# Mutations in a minibinder against an archaeal OB domain-containing protein

The target is an OB domain-containing protein from Archaea.

Target sequence: MRQSKSTHRAKKTQAYRQKVSELVADSPVHRIELVLLRVYPRRMVYSDQYVGPVAAACGRDETGIVGVVLWNEQIEKVKVGDVLRIESGWCRSRNGELVVSTGKNGTMQILHR

Starting minibinder: QLSEEERLIARKAEAILAKGRYRRLEGMIVANVDVERDGKPHRALFIFDADGRLEYAKVADDDLSEEERIEILRLALEQLEQ

In silico complex, binder last:
């Protein structure tokens, strides 16, 4: 009860990562690890949920390449070649291609530079 | 029993891995190599499969000629192989 949710989340995070080939549009992404291949120039977004800079990027793992959306300070923290871990993120379709981001509640960590 | 030469090779390989230049993800190996050419720093990215074969290579700078890009990648591979 009081600890089972934490234990389940910790075990799932540790034991499981999603691969690019397993991603589904409009679905949560519990944990994915990507090598960042390119970061495109930033642009400003003005919406109800977010006001600030956004940059598109692309990353890969051993199964494929996927778009990545970087928000605000995330843009300046990354470099081409970084291995990123996104947890509690979101996958969506943009122009027929999948993209992954931290979304509102996810996190991003740089595992390797 | 391993020969002395094989032990030296294994120690060198272990030393290279201990330097932290490689990141092993499931199914691939990632190396970022910082090199200098003509007084300028560059970063090269290499992605190898699990067998150590190169699958992908890129130079972070995008204002280079193809000749410059190839030379930087070659220097970086040479550094990785040492």
């Amino acid at each position: 009860m009081r600890q089972s949710k934490s234990t389940h989340r910790a075990k799932k995070t540790q034991a499981y990562r999603q691969k690019v080939s397993e991603l589904v549009a409009d679905s949560p992404v519990h944990r994915i690890e990507l090598v960042l291949l390119r970061v495109y120039p930033r642009r400003m977004v003005y919406s109800d949920q977010y006001v600030g800079p956004v940059a598109a990027a692309c990353g890969r793992d051993e199964t494929g390449i996927v778009g990545v959306v970087l928000w605000n300070e995330q843009i300046e923290k990354v470099k081409v070649g970084d291995v990123l871990r996104i947890e509690s993120g979101w996958c969506r379709s943009r122009n027929g291609e999948l993209v992954v981001s931290t979304g509102k509640n996810g996190t991003m960590q740089i595992l390797h530079r | 029993q391993l020969s002395e030469e094989e032990r030296l090779i294994a120690r060198k390989a272990e030393a290279i891995l201990a330097k932290g230049r490689y990141r092993r993800l499931e199914g691939m190996i990632v190396a970022n190599v910082d090199v200098e050419r003509d007084g300028k720093p560059h970063r090269a990215l290499f992605i190898f499969d699990a067998d150590g074969r190169l699958e992908y290579a890129k130079v972070a700078d995008d204002d280079l000629s193809e000749e410059e890009r190839i030379e930087i990648l070659r220097l970086a591979l040479e550094q990785l192989e040492q």

All structures and effects described here are computational predictions for the binding interface, not measurements.

## Design 1: K58L

Lys58, on the binder's third strand, rests against the target's Leu37 and Val80. With leucine in its place, predicted affinity is lower, and the model finds no reliable binding pose. Leucine would seem to suit two hydrophobic neighbours, so the contacts offer no clear explanation.

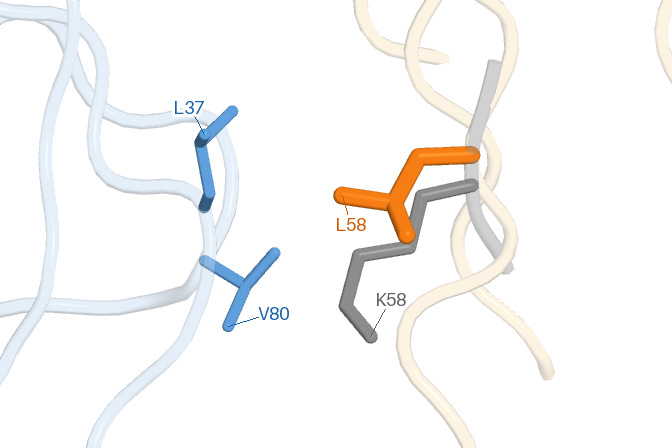
K58L beside the target's Leu37 and Val80, with the old side chain in gray, the new one in orange and target residues in blue. The close-ups each come from a single predicted structure, whose polar contacts are dashed; only those that persist from model to model count as bonds in the text.

## Design 2: Y22D

The binder's Tyr22 lies in a loop and makes no lasting contact with the target. Aspartate here is predicted to diminish binding, and the placement of the binder becomes uncertain. No lost contact accounts for this, though the added charge may unsettle the loop.

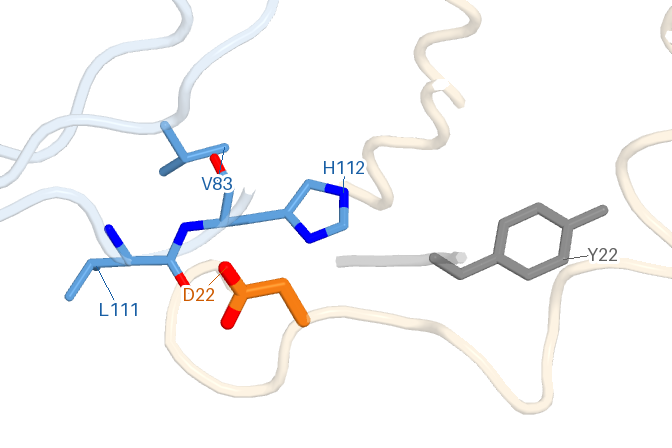
Y22D, overlaid on the earlier design's pose, near the target's Val83, Leu111 and His112.

## Design 3: M28Y

Met28, a binder loop residue, lies against the target's Val35 and Asp61. The tyrosine variant is far less likely to bind, by the model, and has no dependable pose. A rigid ring probably fits poorly where a flexible chain could adapt to the surface.

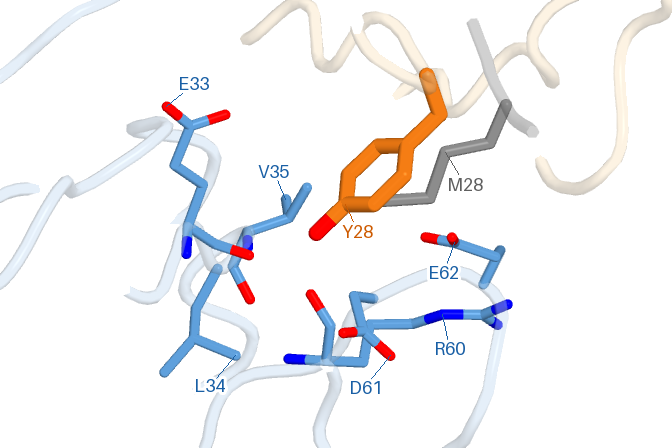
M28Y, overlaid on the earlier design's pose, with the target's Val35, Arg60, Asp61 and Glu62.

## Design 4: R43G

Arg43, on the binder's second strand, touches the target's Arg113 despite their shared positive charge. Predicted affinity is much lower with glycine, and no convincing complex forms. Any relief from repulsion seems to be outweighed by the loss of the side chain, and glycine also tends to destabilize strands.

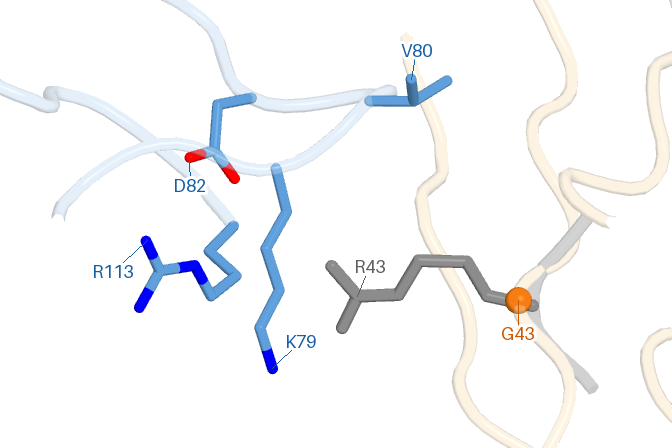
R43G with the target's Lys79, Val80, Asp82 and Arg113.

## Design 5: M28D

Aspartate now replaces the binder's Met28, which contacts the target's Val35 and Asp61. This mutation is predicted to diminish binding sharply, leaving the pose unresolved. A short acid offers Val35 little nonpolar surface and may be repelled by the target's Asp61 and Glu62. Together with M28Y, this suggests a need for a slender, nonpolar side chain.

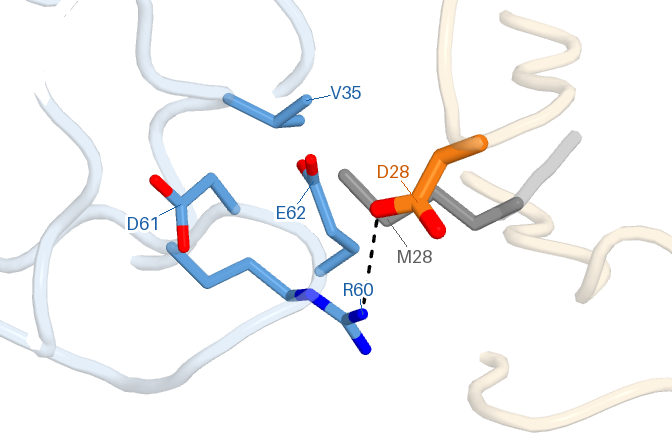
M28D with the target's Val35, Arg60, Asp61 and Glu62.

## Design 6: R23A

From a binder loop, Arg23 hydrogen-bonds to the backbone of the target's Leu111 and leans on His112. Alanine gives higher predicted affinity, making this the best design so far. Ala23 gives up the hydrogen bond but still touches His112, while the binder's Arg43 gains a bond to the backbone of the target's Val80. Removing a positive charge near the target's basic C-terminus may let the binder settle more comfortably.

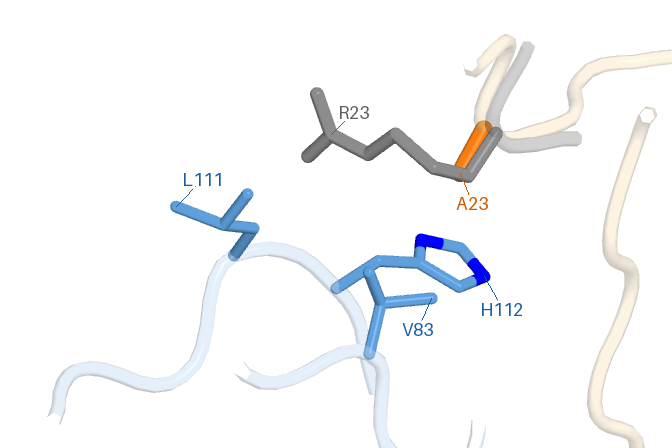
R23A with the target's Val83, Leu111 and His112.

## Design 7: R21L + L45A + Y56F

In the binder, loop residue Arg21 has no stable partner, Leu45 on the second strand contacts the target's Val35 and Gly81, and Tyr56 on the third contacts Leu37. Mutated together, they give much lower predicted affinity than design 6, with no trustworthy pose. Alanine at 45 could leave a gap in the packing, but its effect cannot be separated from the others.

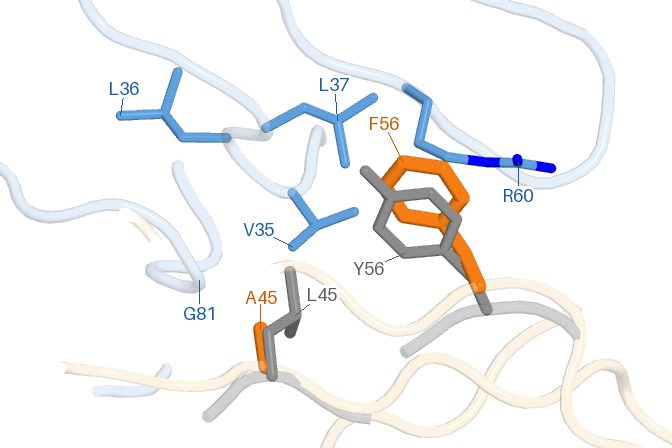
L45A and Y56F with the target's Val35, Leu37, Arg60 and Gly81.

## Design 8: L45W

Here only the binder's Leu45, which sits against the target's Val35 and Gly81, is changed. By the model, the tryptophan variant is far less likely to bind, and it cannot be docked with confidence. The large indole probably lacks room so close to the target's backbone.

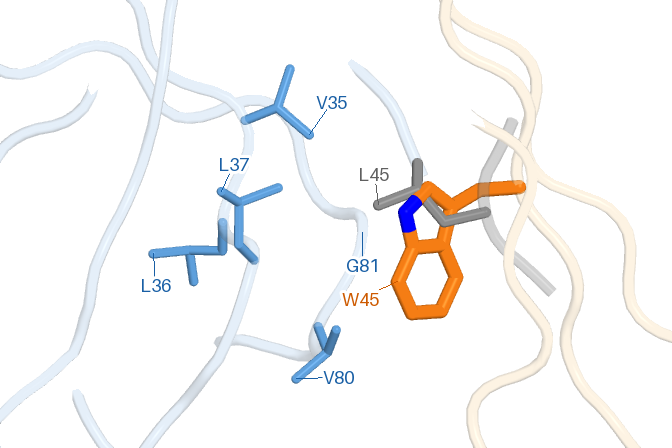
L45W with the target's Val35, Leu37, Val80 and Gly81.

## Design 9: Y56Q

The binder's Tyr56 lies against the target's Leu37. Glutamine is predicted to boost binding, and it joins R23A in the best design so far. Gln56 leaves Leu37 and hydrogen-bonds to the target's Arg60, which may suit an amide better than a ring.

Other binder residues adjust too. Leu45 shifts from the target's Val35 to Val80, Lys58 exchanges its Val80 contact for a hydrogen bond to the Leu37 backbone, and Asp62 meets the target's Arg38. The gain may partly reflect this reseating.

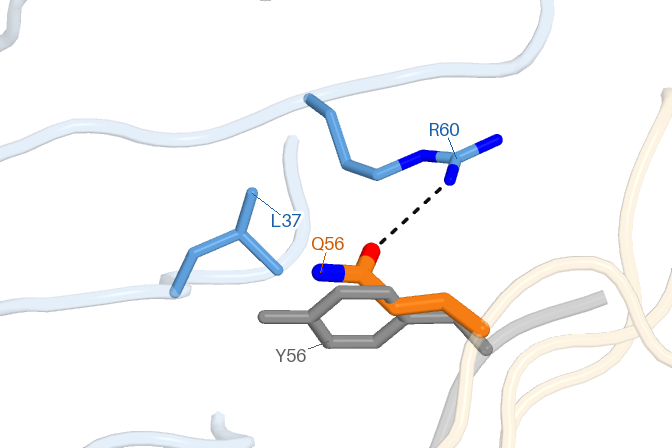
Y56Q with the target's Leu37 and Arg60.

## Design 10: E26Y + G27R + R43V

The binder's Glu26 forms a salt bridge with the target's Arg17, and its loop neighbour Gly27 grazes the target's Glu62. Arg43 by now pairs with the target's Asp82 and bonds to the Val80 backbone, still close to Arg113. Predicted affinity falls far below that of design 9, and the pose is uncertain. Neither salt bridge can survive these mutations, a plausible cause, although no single change is isolated.

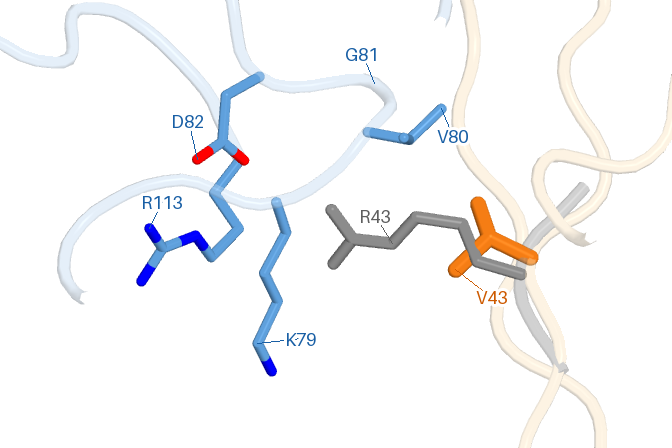
R43V, overlaid on the earlier design's pose, with the target's Val80, Asp82 and Arg113.

## Design 11: E55S

Glu55, on the binder's third strand, makes a salt bridge with the target's Arg60. Serine makes the binder more likely to bind, by the model, and is carried forward. Ser55 holds Arg60 through a hydrogen bond instead. Since a charge pair is lost, the gain is not obvious from the contacts, but a shorter side chain may meet the arginine with less strain.

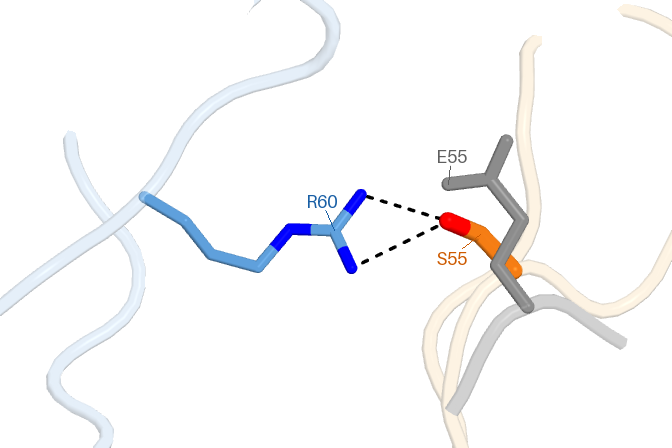
E55S with the target's Arg60.

## Design 12: G27R + N32Y + I47E

The binder's Gly27 brushes the target's Arg17 and Glu62. Asn32, on the first strand, hydrogen-bonds to the backbone of the target's Gly81, and Ile47, on the second, contacts Val35 and Arg60. Relative to design 11, the combination is predicted to diminish binding greatly, and no clear pose emerges. Arginine near Arg17, a ring crowding Gly81 or an acid beside Val35 could each be responsible.

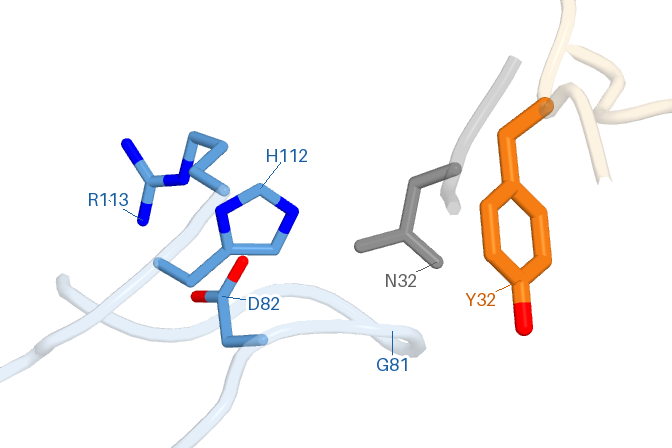
N32Y, overlaid on the earlier design's pose, with the target's Gly81, Asp82, His112 and Arg113.

## Design 13: K58L

In the best design so far, the binder's Lys58 both touches the target's Leu37 and hydrogen-bonds to its backbone. Predicted affinity is lower with leucine. Leu58 only skims Leu37 and Val80, so it apparently gives up a polar contact without adding useful packing.

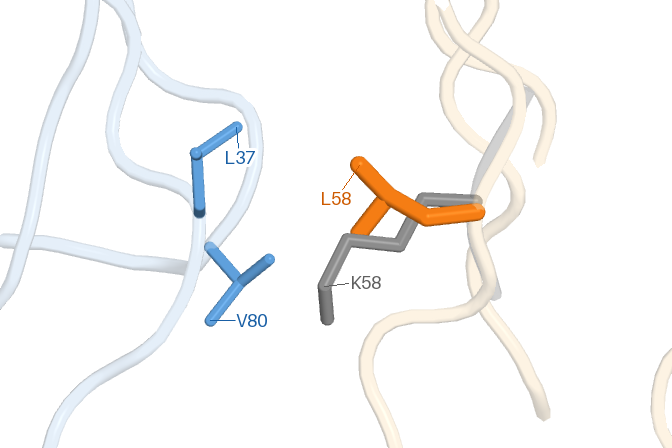
K58L with the target's Leu37 and Val80.

## Design 14: Y22H + A23Y + S55D

The binder's Tyr22 has no consistent target contact, Ala23 touches the target's His112, and Ser55 bonds to Arg60. These mutations together are predicted to boost binding, and all are kept in the best design so far.

His22 makes only glancing contact with His112, but Tyr23 spreads across the target's Val83, Leu111 and His112. Asp55 restores the salt bridge to Arg60 with a shorter chain than glutamate. An uncharged ring on a largely hydrophobic patch and a compact charge pair are both plausible gains, though their shares are unknown.

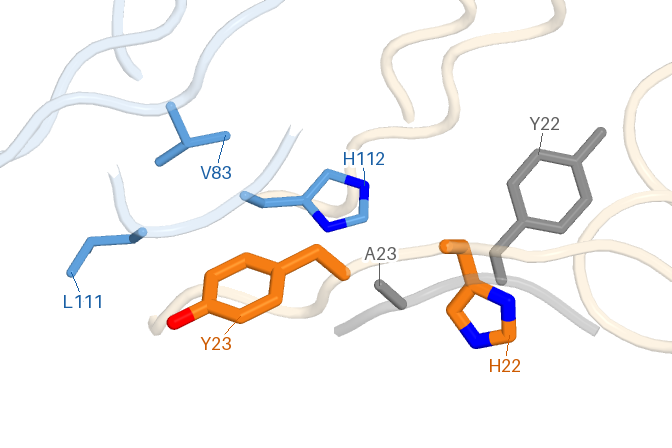
A23Y and Y22H with the target's Val83, Leu111 and His112.

## Design 15: E26G + L45V + D49N

In the binder, Glu26 pairs with the target's Arg17, Leu45 contacts Val80 and Gly81, and loop residue Asp49 has no regular partner. Predicted affinity is essentially unchanged, so design 14 is retained. Val45 keeps the same contacts, Asn49 gains none, and Gly26 loses the salt bridge. New contacts from the binder's Leu25 to the target's Leu34, and from Met28 to Arg60, may compensate.

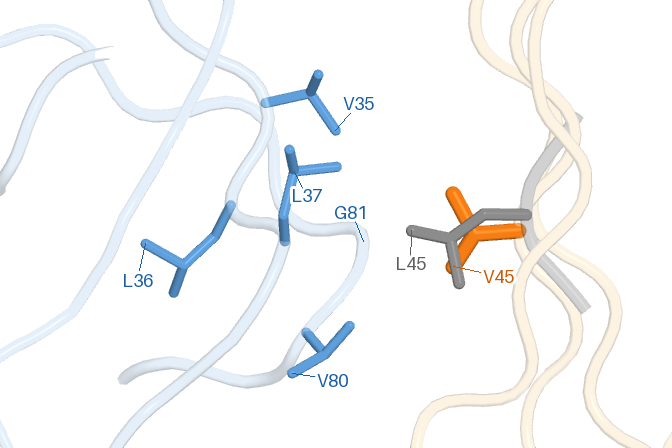
L45V with the target's Val35, Leu37, Val80 and Gly81.

## Design 16: L17I + R37Y + K40E

The binder's Leu17, Arg37 and Lys40 lie on its first helix, first strand and second strand respectively, and none steadily touches the target. The variant is less likely to bind, by the model. The new residues make no lasting contacts either, so the interface does not explain the decline. A change in the binder's fold or net charge is possible.

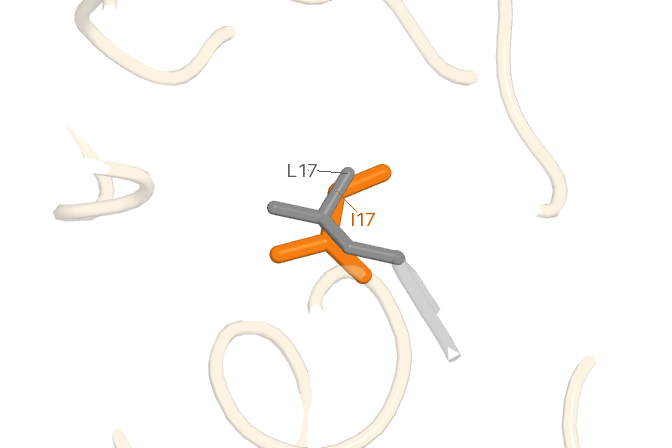
L17I, with no target residue close enough to be drawn.

## Design 17: H42Q + L45V + D51K

Of these binder residues, only Leu45 engages the target, at Val80 and Gly81, while His42 on the second strand and Asp51 in a loop do not. The model finds the variant about as likely to bind as design 14, and it is not adopted. Gln42 and Lys51 remain unengaged, and Val45 again preserves the packing, suggesting that a somewhat smaller aliphatic side chain suffices.

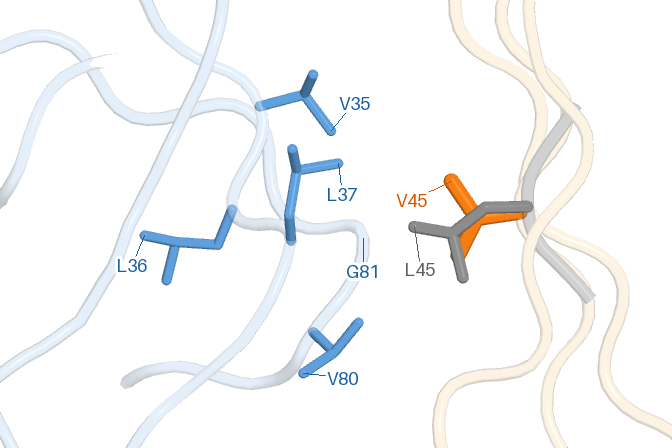
L45V with the target's Val35, Leu37, Val80 and Gly81.

## Design 18: A60E

Ala60, in a binder loop, sits against the target's Val80. Glutamate lowers predicted affinity. Glu60 still touches Val80, but probably pays a desolvation cost for holding a charge against a nonpolar side chain without gaining a salt bridge.

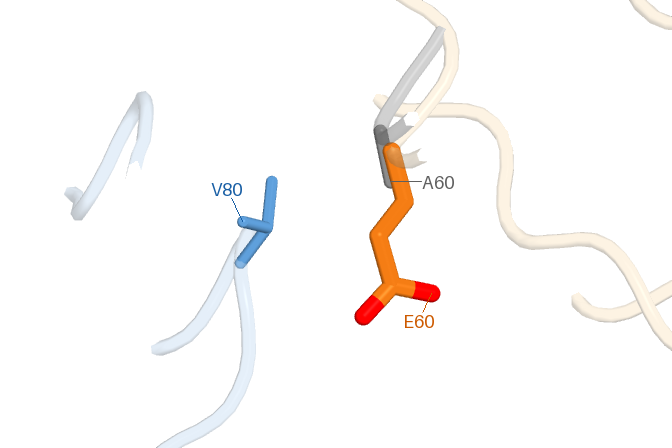
A60E with the target's Val80.

## Design 19: K58L

The binder's Lys58, still resting on the target's Leu37 and bonded to its backbone, is replaced in the background of design 14. Predicted affinity stays about the same, and the mutation is not kept. Leu58 makes only faint contact with Leu37. The lost hydrogen bond seems to matter less here, perhaps because other contacts now steady the complex.

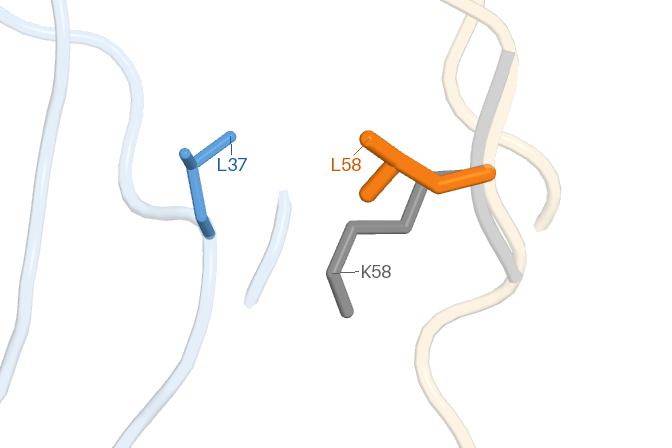
K58L with the target's Leu37.

## What the target wants from a binder

The best design overall is design 14, which differs from the start by Y22H + R23Y + E55D + Y56Q. Its predicted affinity is much higher than the starting binder's, and its interface is modelled with confidence.

Final sequence: QLSEEERLIARKAEAILAKGRHYRLEGMIVANVDVERDGKPHRALFIFDADGRLDQAKVADDDLSEEERIEILRLALEQLEQ

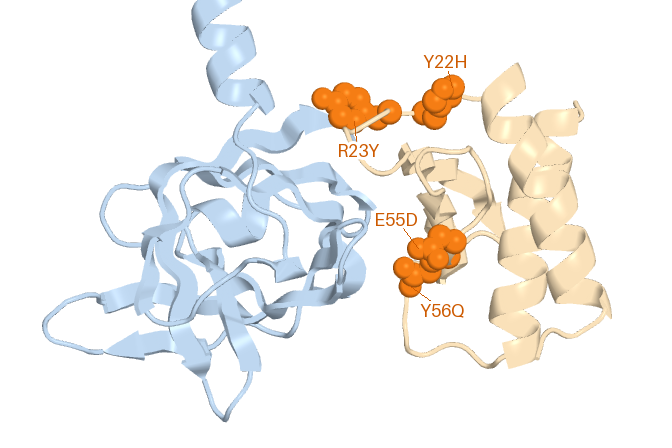
The final complex, with the target in pale blue, the binder in pale orange and side chains that differ from the start as orange spheres.

The predictions favor nonpolar cover for the target's Val35, Val80 and Val83. The binder supplies it through a flexible methionine at 28, aliphatic residues at 25 and 30, leucine or valine at 45, and alanine at 60. At 23, alanine is preferred to arginine, and the best design uses tyrosine to span the target's Val83, Leu111 and His112.

Around this packing, the predictions favor well-matched polar partners. The target's Arg60 takes a short hydrogen-bonding or acidic residue at binder position 55 and glutamine at 56, with Ile47 alongside. The binder's Arg43 serves the target's Asp82 and Val80 backbone, while Asn32 and Lys58 bond to the backbone at Gly81 and Leu37. In the final model, the binder's Arg21 also reaches the target's His112 and Arg113, and Asp62 and Glu26 pair with the target's Arg38 and Arg17. The Arg17 bridge appears dispensable in at least one combination.

The predictions disfavor bulky rings at binder positions 28 and 45, aspartate at 22 or 28, glutamate at 60 and glycine at 43. Leucine at 58 never improves on lysine, a reminder that a hydrophobic neighbour on the target does not always call for a more hydrophobic side chain.